Designing a minibinder against a nucleotidyltransferase domain-containing protein

The target is a nucleotidyltransferase domain-containing protein from an Anaerolineae bacterium.

Target sequence: MTDSVRDHLGIDDLIKDKREAIIQLAAQYGASNVRVFGSVARGDANESSDIDLLIDQDWSRLSGWGGMALVVALEELLGRKVDVATVEELKPHIQKQALKEAVRL

Starting binder sequence: SIKELAEKRMKQLERFLKENKIKGKEAKILKEVGKESFPDEEFYRKYLKALKEGNRKEVWFLMRKPLRRVKRKIRAAQ

Folding the sequences together gives this model.
């Protein structure tokens, strides 16, 4: 018997019907190449897990307040905690794993 | 003083939020980030330097930790 059915949540469980909405919302803030990494990408999430997103950010399109607004908007859209990162800001040991497991939306 | 400048920055933030019709959870989070971050002398100095240089990437990096910390505090309180 596997662990609880509330464990082992993946992209289809947490993002499924909102994939295109996420992409469009990210584009409004100058973000592209939206990927999922972490426990959701692995199919290893549970009800308390963050959704970890990896993006490419056009820095010419970012205002001083725009980066915070994107995260809040994504949490409203997805109904749970969201963490948004660029590759450059990940610590080296996290970066290697994140890129290996990343799934493009 | 840094404290007085930080208070002026909070007023500017609140005006910006009102003018752009930013309300609810987003506004609460942004205000709380300002309250925690603008009084910190080292953070504020780095923030102003990045703004003056047009270094939007550095502004993003500076705001990431405060944003995550504030979001977790707000969610834990509810």

All structures and binding outcomes here are computed predictions, not measurements.

Design 1 changes R64->K and R68->K in helix 4 of the starting binder, the initial working design. That binder has no reliable pose, so neither arginine has known contacts. Claim: the variant and the working design bind the target about equally. True or false?

Result: True, predicted binding is about equal. Both changes preserve positive charge, and the pose stays uncertain. Neither is kept.

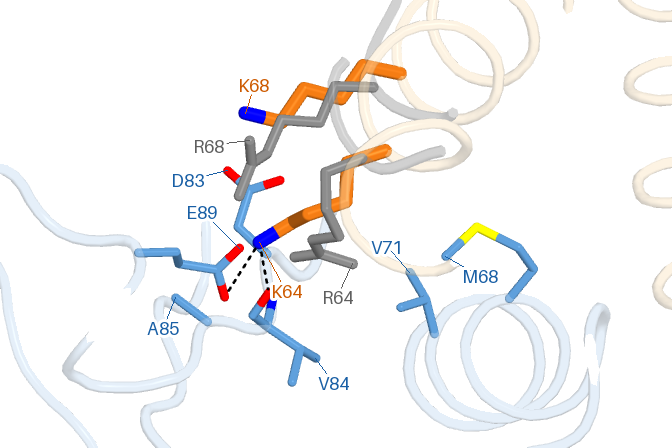
R64->K and R68->K, with old side chains gray, new ones orange, and target residues, including D83, V84 and E89, blue. Throughout, dashed lines are the polar contacts of just the one model drawn; some don't hold up in repeat predictions, and the text doesn't count them.

Design 2 makes F61->R, replacing a helix 4 aromatic ring whose contacts are unknown. Is it better, worse or the same for binding the target?

Result: About the same, by prediction. Exchanging the ring for a charge does not settle the pose, and F61 stays.

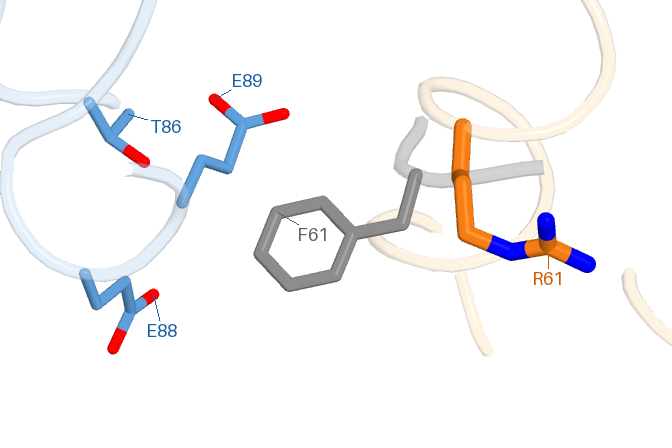
F61->R with target T86, E88 and E89.

Design 3 pairs L30->E in helix 2 with R64->G in helix 4, neither with established contacts. Could this boost binding?

Result: No, it is predicted to reduce binding and is dropped. There is no dependable pose to explain why. Glycine may weaken the helix, or glutamate may spoil a nonpolar patch.

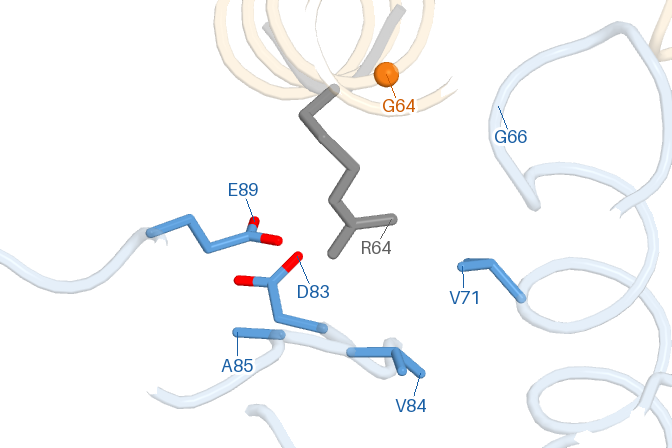
R64->G with target V71, D83, V84 and E89.

Design 4 returns to the binder's F61, still without a known partner, with F61->Y. Does it gain or lose affinity compared with the working design?

Result: Neither; predicted affinity is roughly conserved. Y61 now rests against target E89, but the contact brings no clear advantage and the change is not kept.

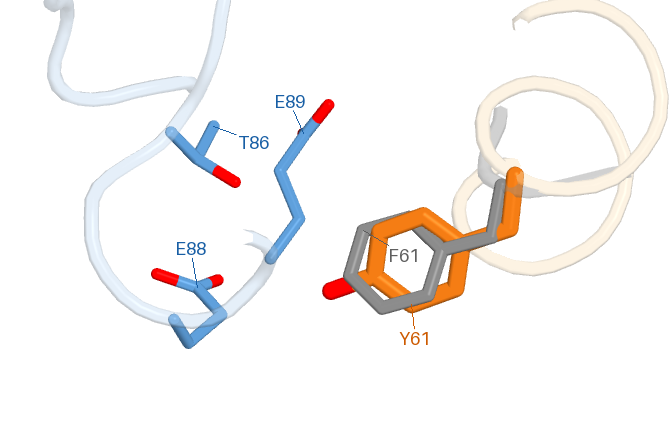
F61->Y with target T86, E88 and E89.

Design 5 combines W60->Y and M63->R, at helix 4 positions not yet reliably placed on the target. Is the binder improved?

Result: It appears not; predicted binding worsens, and both are discarded. The pose remains unresolved, so contacts cannot show whether the smaller ring or the added charge is responsible.

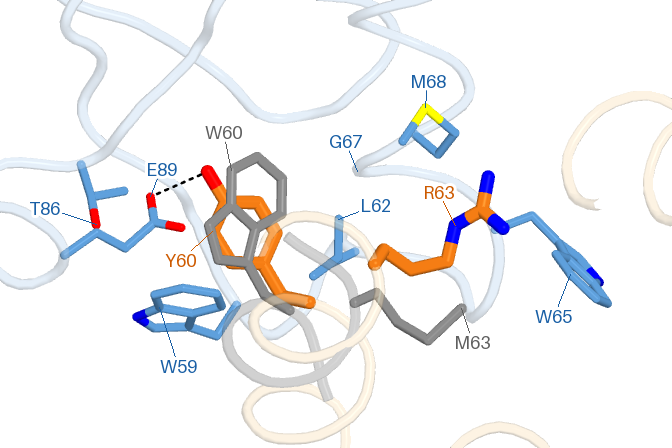
W60->Y and M63->R with target W59, W65, M68 and E89.

Design 6 makes L67->K and K71->Y in helix 4, where the old contacts are again unknown. Suppose you need a binder at least as good as the working design. Does this one clear that bar?

Result: Yes, it roughly matches it in the prediction. K67 lies against target M68 and Y71 against target E75, but with no evident gain the working design stands.

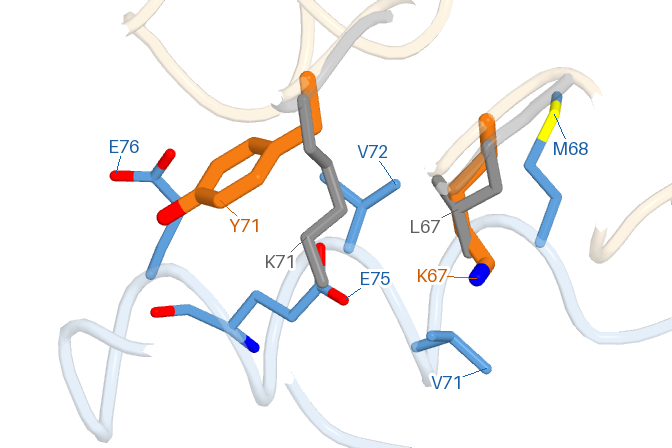
L67->K and K71->Y with target M68, V71 and E75, the old binder overlaid on the new pose.

Design 7 carries F38->D in helix 2 and R56->K in helix 4, neither with identifiable contacts beforehand. Claim: it binds about as well as the working design. True or false?

Result: True, according to the prediction. The binder still finds no clear placement, so little can be learned about either site. Neither change is kept.

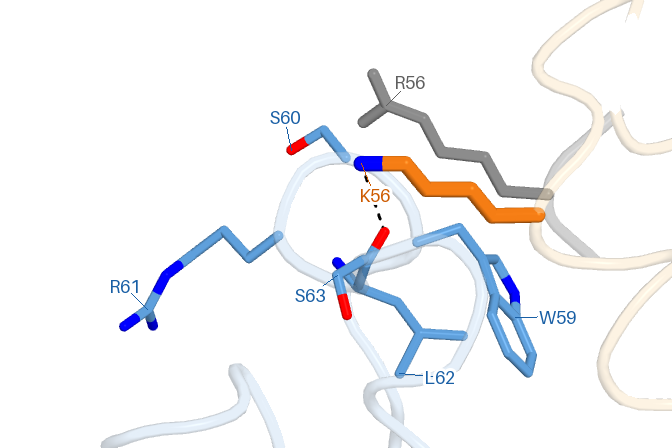
R56->K with target W59, S60, L62 and S63.

Design 8 puts aromatic rings at two binder sites with undetermined contacts, through L13->F in helix 1 and R64->W in helix 4. Is it better, worse or the same?

Result: Worse, as modelled, and it is set aside. No trustworthy contacts explain this. Both losing designs with a change at 64 remove its positive charge, which hints that the charge matters, though each has a second change.

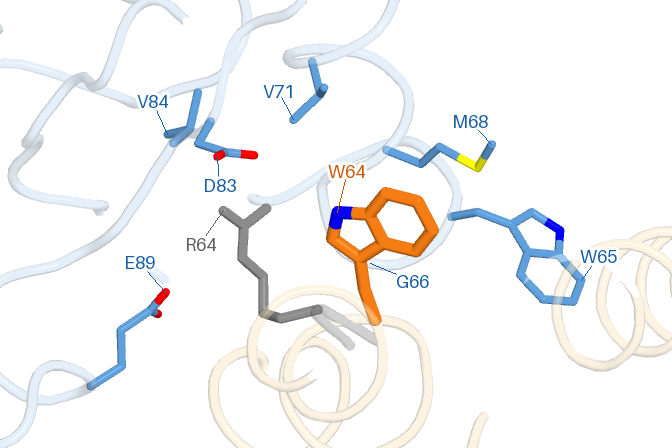
R64->W with target M68, V71, D83 and E89.

Design 9 joins L30->F to R64->K, again starting from a binder with no defined contacts. Could this boost binding?

Result: Yes, it is predicted to, and this becomes the working design. A defined pose appears, with F30 against target M68 and A69. K64 forms a salt bridge with target E89 and a hydrogen bond to the backbone of target V84. The ring plausibly covers a nonpolar patch while the lysine anchors a polar one. K64 brought no gain alongside K68 in design 1, so F30 may be important, but it is never tested alone.

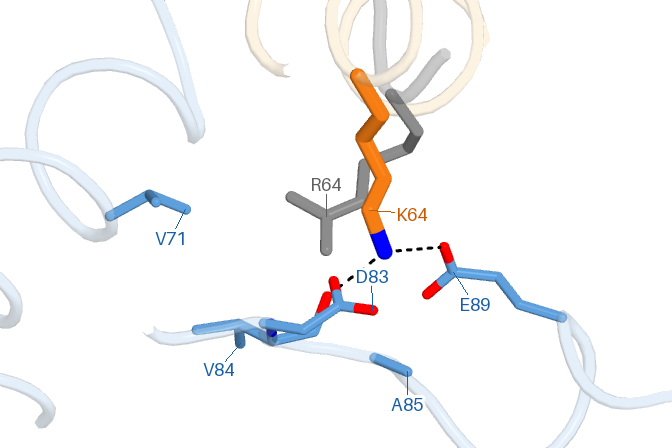
R64->K with target D83, V84 and E89.

Design 10 makes R56->Q and M63->L. The binder's R56 lies against target W59 and L62 and hydrogen-bonds to the backbone of S60 and L62, while its M63 touches target M68. Does the variant gain or lose affinity?

Result: It gains predicted affinity, and both changes carry forward. Q56 contacts target S63 and hydrogen-bonds to the backbone of G64, and L63 reaches target W65 as well as M68. Binder V33 also meets W65 as binder R9 leaves it, and binder Y47 moves its hydrogen bond from the G64 backbone to W65. Binder W60 trades target L62 for V71. A snugger fit around W65 may explain the gain, which cannot be assigned to either change.

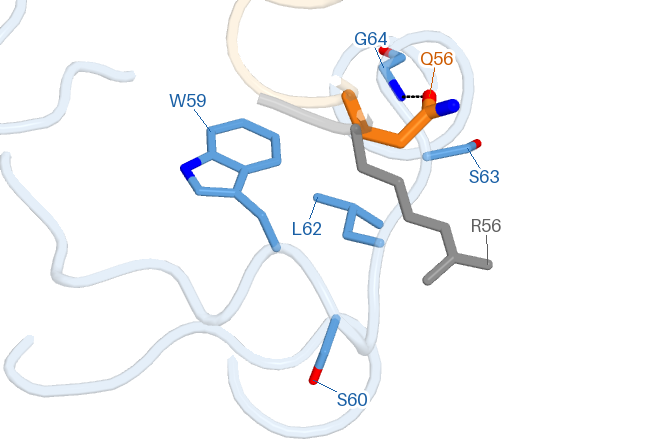
R56->Q with target W59, L62, S63 and G64.

Design 11 combines L51->E with W60->F. The binder's L51, in helix 3, has no lasting target contact. Its W60 touches target W59, G67, V71 and V84 and hydrogen-bonds to E89. Is the binder improved?

Result: It appears so from the prediction, and this is the new working design. E51 makes no lasting contact either. F60 gives up the hydrogen bond and sits among target W59, G64, G67, M68 and V71. The smaller ring may fit this nonpolar surface more comfortably in the present pose.

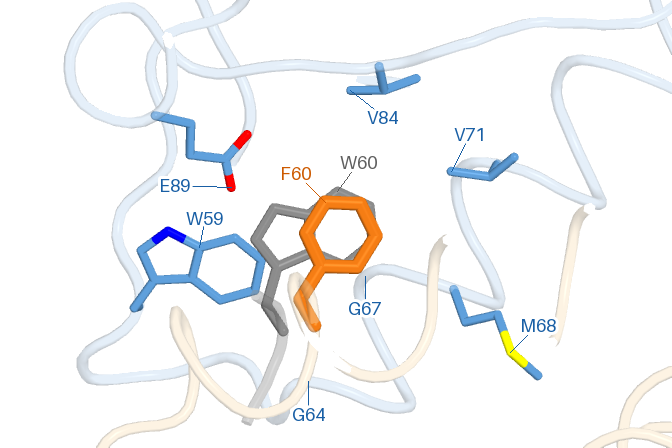
W60->F with target W59, G64, G67, M68, V71 and E89.

Design 12 makes F60->W alone, replacing the ring that contacts target W59, G64, G67, M68 and V71. Is it at least as good as the working design?

Result: No, its predicted binding falls short, so F60 stays. W60 regains the bond to target E89 and touches I55, W59, L62, G67 and V84, but loses G64, M68 and V71. With E51 held constant, this isolates a preference for phenylalanine in this setting. The hydrogen bond apparently does not make up for the altered packing.

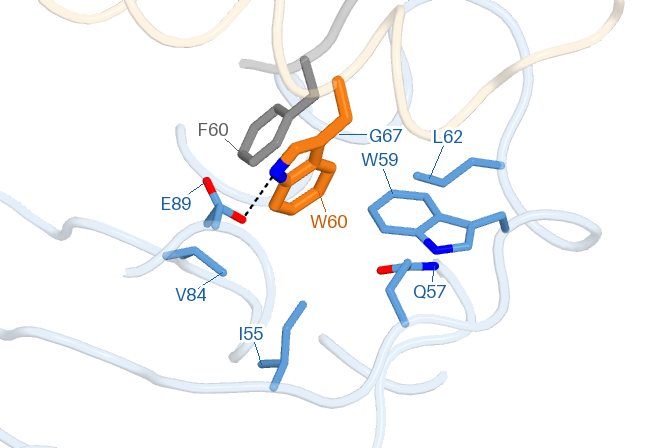
F60->W with target I55, W59, L62, V84 and E89.

Design 13 makes P39->A, in a binder loop with no persistent target contact, and L67->F, where leucine touches target M68 and V71. Claim: it binds about as well as the working design. True or false?

Result: True, the predictions are about level, and neither change is kept. A39 stays out of contact, while F67 adds target V72 and the pose shifts. Binder F16 gains target M68 and A69 as F30 loses them, and binder I22 replaces E26 against target V72. These exchanges may simply cancel.

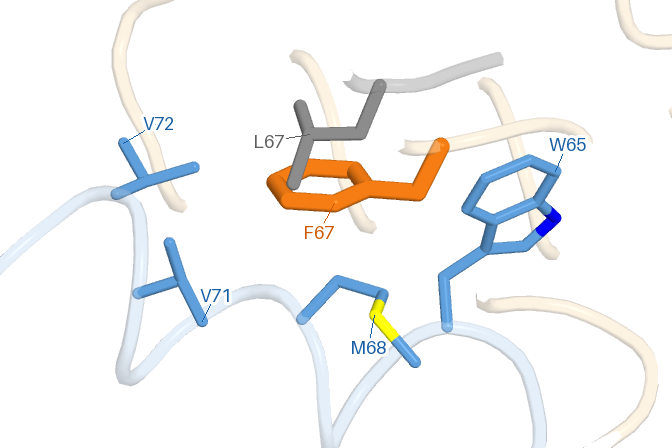
L67->F with target W65, M68, V71 and V72.

Design 14 makes E26->A, F60->W and L67->F. The binder's E26, in helix 2, rests on target V72. Its F60 contacts target W59, G64, G67, M68 and V71, and its L67 contacts M68 and V71. Is the variant better, worse or the same?

Result: Better, by prediction, and all three changes carry forward. A26 only grazes target V72 and E76, and F67 lies on M68. W60 contacts target W59, L62, G67, M68 and V84 and hydrogen-bonds to E89. Binder Q56 gains target L62 and binder R75 forms a salt bridge with target E75, while binder V33 loses M68 and Y47 stops packing on W65.

Removing a glutamate near the target's acidic E75 and E76 may ease repulsion. Also, W60 now keeps M68, unlike in design 12, so the preferred ring seems to depend on its surroundings. No single change can be credited.

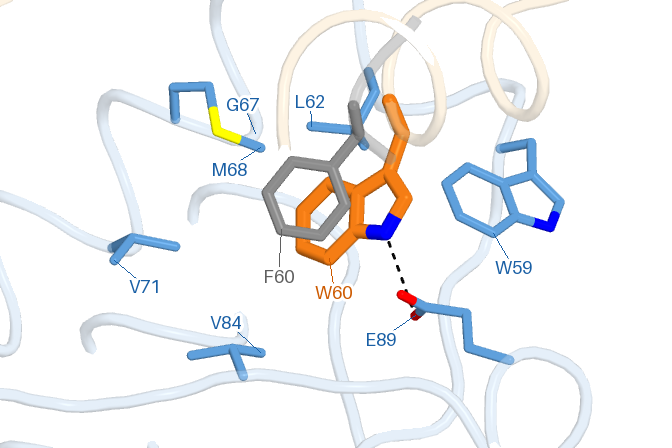
F60->W with target W59, L62, G67, M68, V84 and E89.

Design 15 makes L48->A in helix 3, where the leucine has no sustained contact with the target. Could this boost binding?

Result: Yes, binding is predicted to improve, and this becomes the working design. A48 has no sustained contact either, so the effect is presumably indirect. Binder R72 is no longer close to the like-charged target K81. A small adjustment in helix packing may relieve that repulsion.

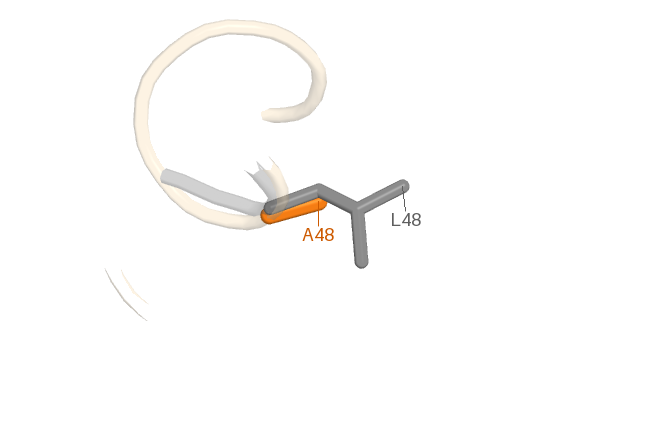
L48->A, with no target residue near enough to draw.

Design 16 makes G34->A, Y44->F and R68->K. The binder's G34 just brushes target W65, its Y44 has no steady partner on the target, and its R68 forms a salt bridge with target D83. Does the variant gain or lose affinity?

Result: Neither; predicted affinity is about unchanged, and the changes are not kept. A34 still brushes W65, F44 remains out of contact, and K68 preserves the salt bridge. Either positive side chain seems able to serve D83.

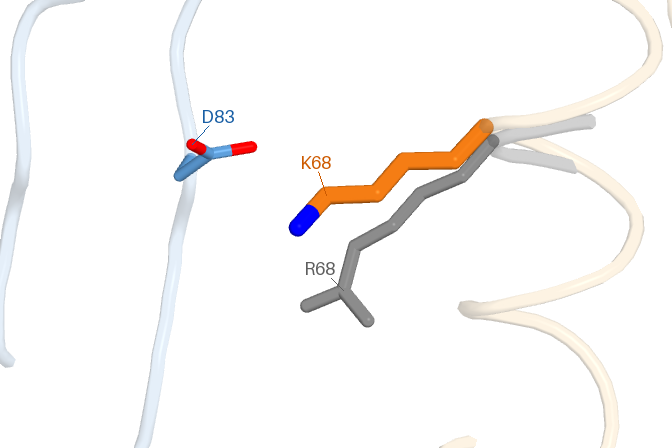
R68->K with target D83.

The best binder overall is design 15, which has a confidently modelled interface and is predicted to bind far better than the start. It carries E26->A, L30->F, L48->A, L51->E, R56->Q, M63->L, R64->K and L67->F.

Final binder sequence: SIKELAEKRMKQLERFLKENKIKGKAAKIFKEVGKESFPDEEFYRKYAKAEKEGNQKEVWFLLKKPFRRVKRKIRAAQ

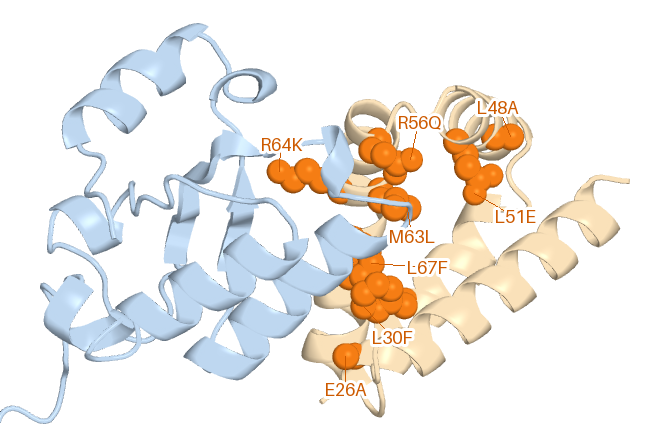
The final complex, with the target pale blue, the binder pale orange, and side chains that differ from the start as orange spheres.

The predictions favor nonpolar and aromatic side chains over the target's helical patch of W65, M68, A69 and V72. Binder F16, F30, L63 and F67 cover it, with L13, V33 and F38 also enclosing W65 and Y47 hydrogen-bonding to it. Binder position 60 suits an aromatic ring that reaches both target W59 and M68, with phenylalanine or tryptophan depending on the other changes.

Around that core, the favored design has a neutral polar Q56 bonding to the backbone of target G64, and positive side chains facing the target's acids. Binder K57 pairs with E88, K64 with E89 and the V84 backbone, R68 with D83, and K71 and R75 with E75.

The predictions argue against placing like charges together, as near target K81 and possibly E75 and E76, and against giving up nonpolar packing for one hydrogen bond. More tentatively, since these changes came in pairs, they disfavor charged residues at binder positions 30 and 63 and loss of the positive charge at 64.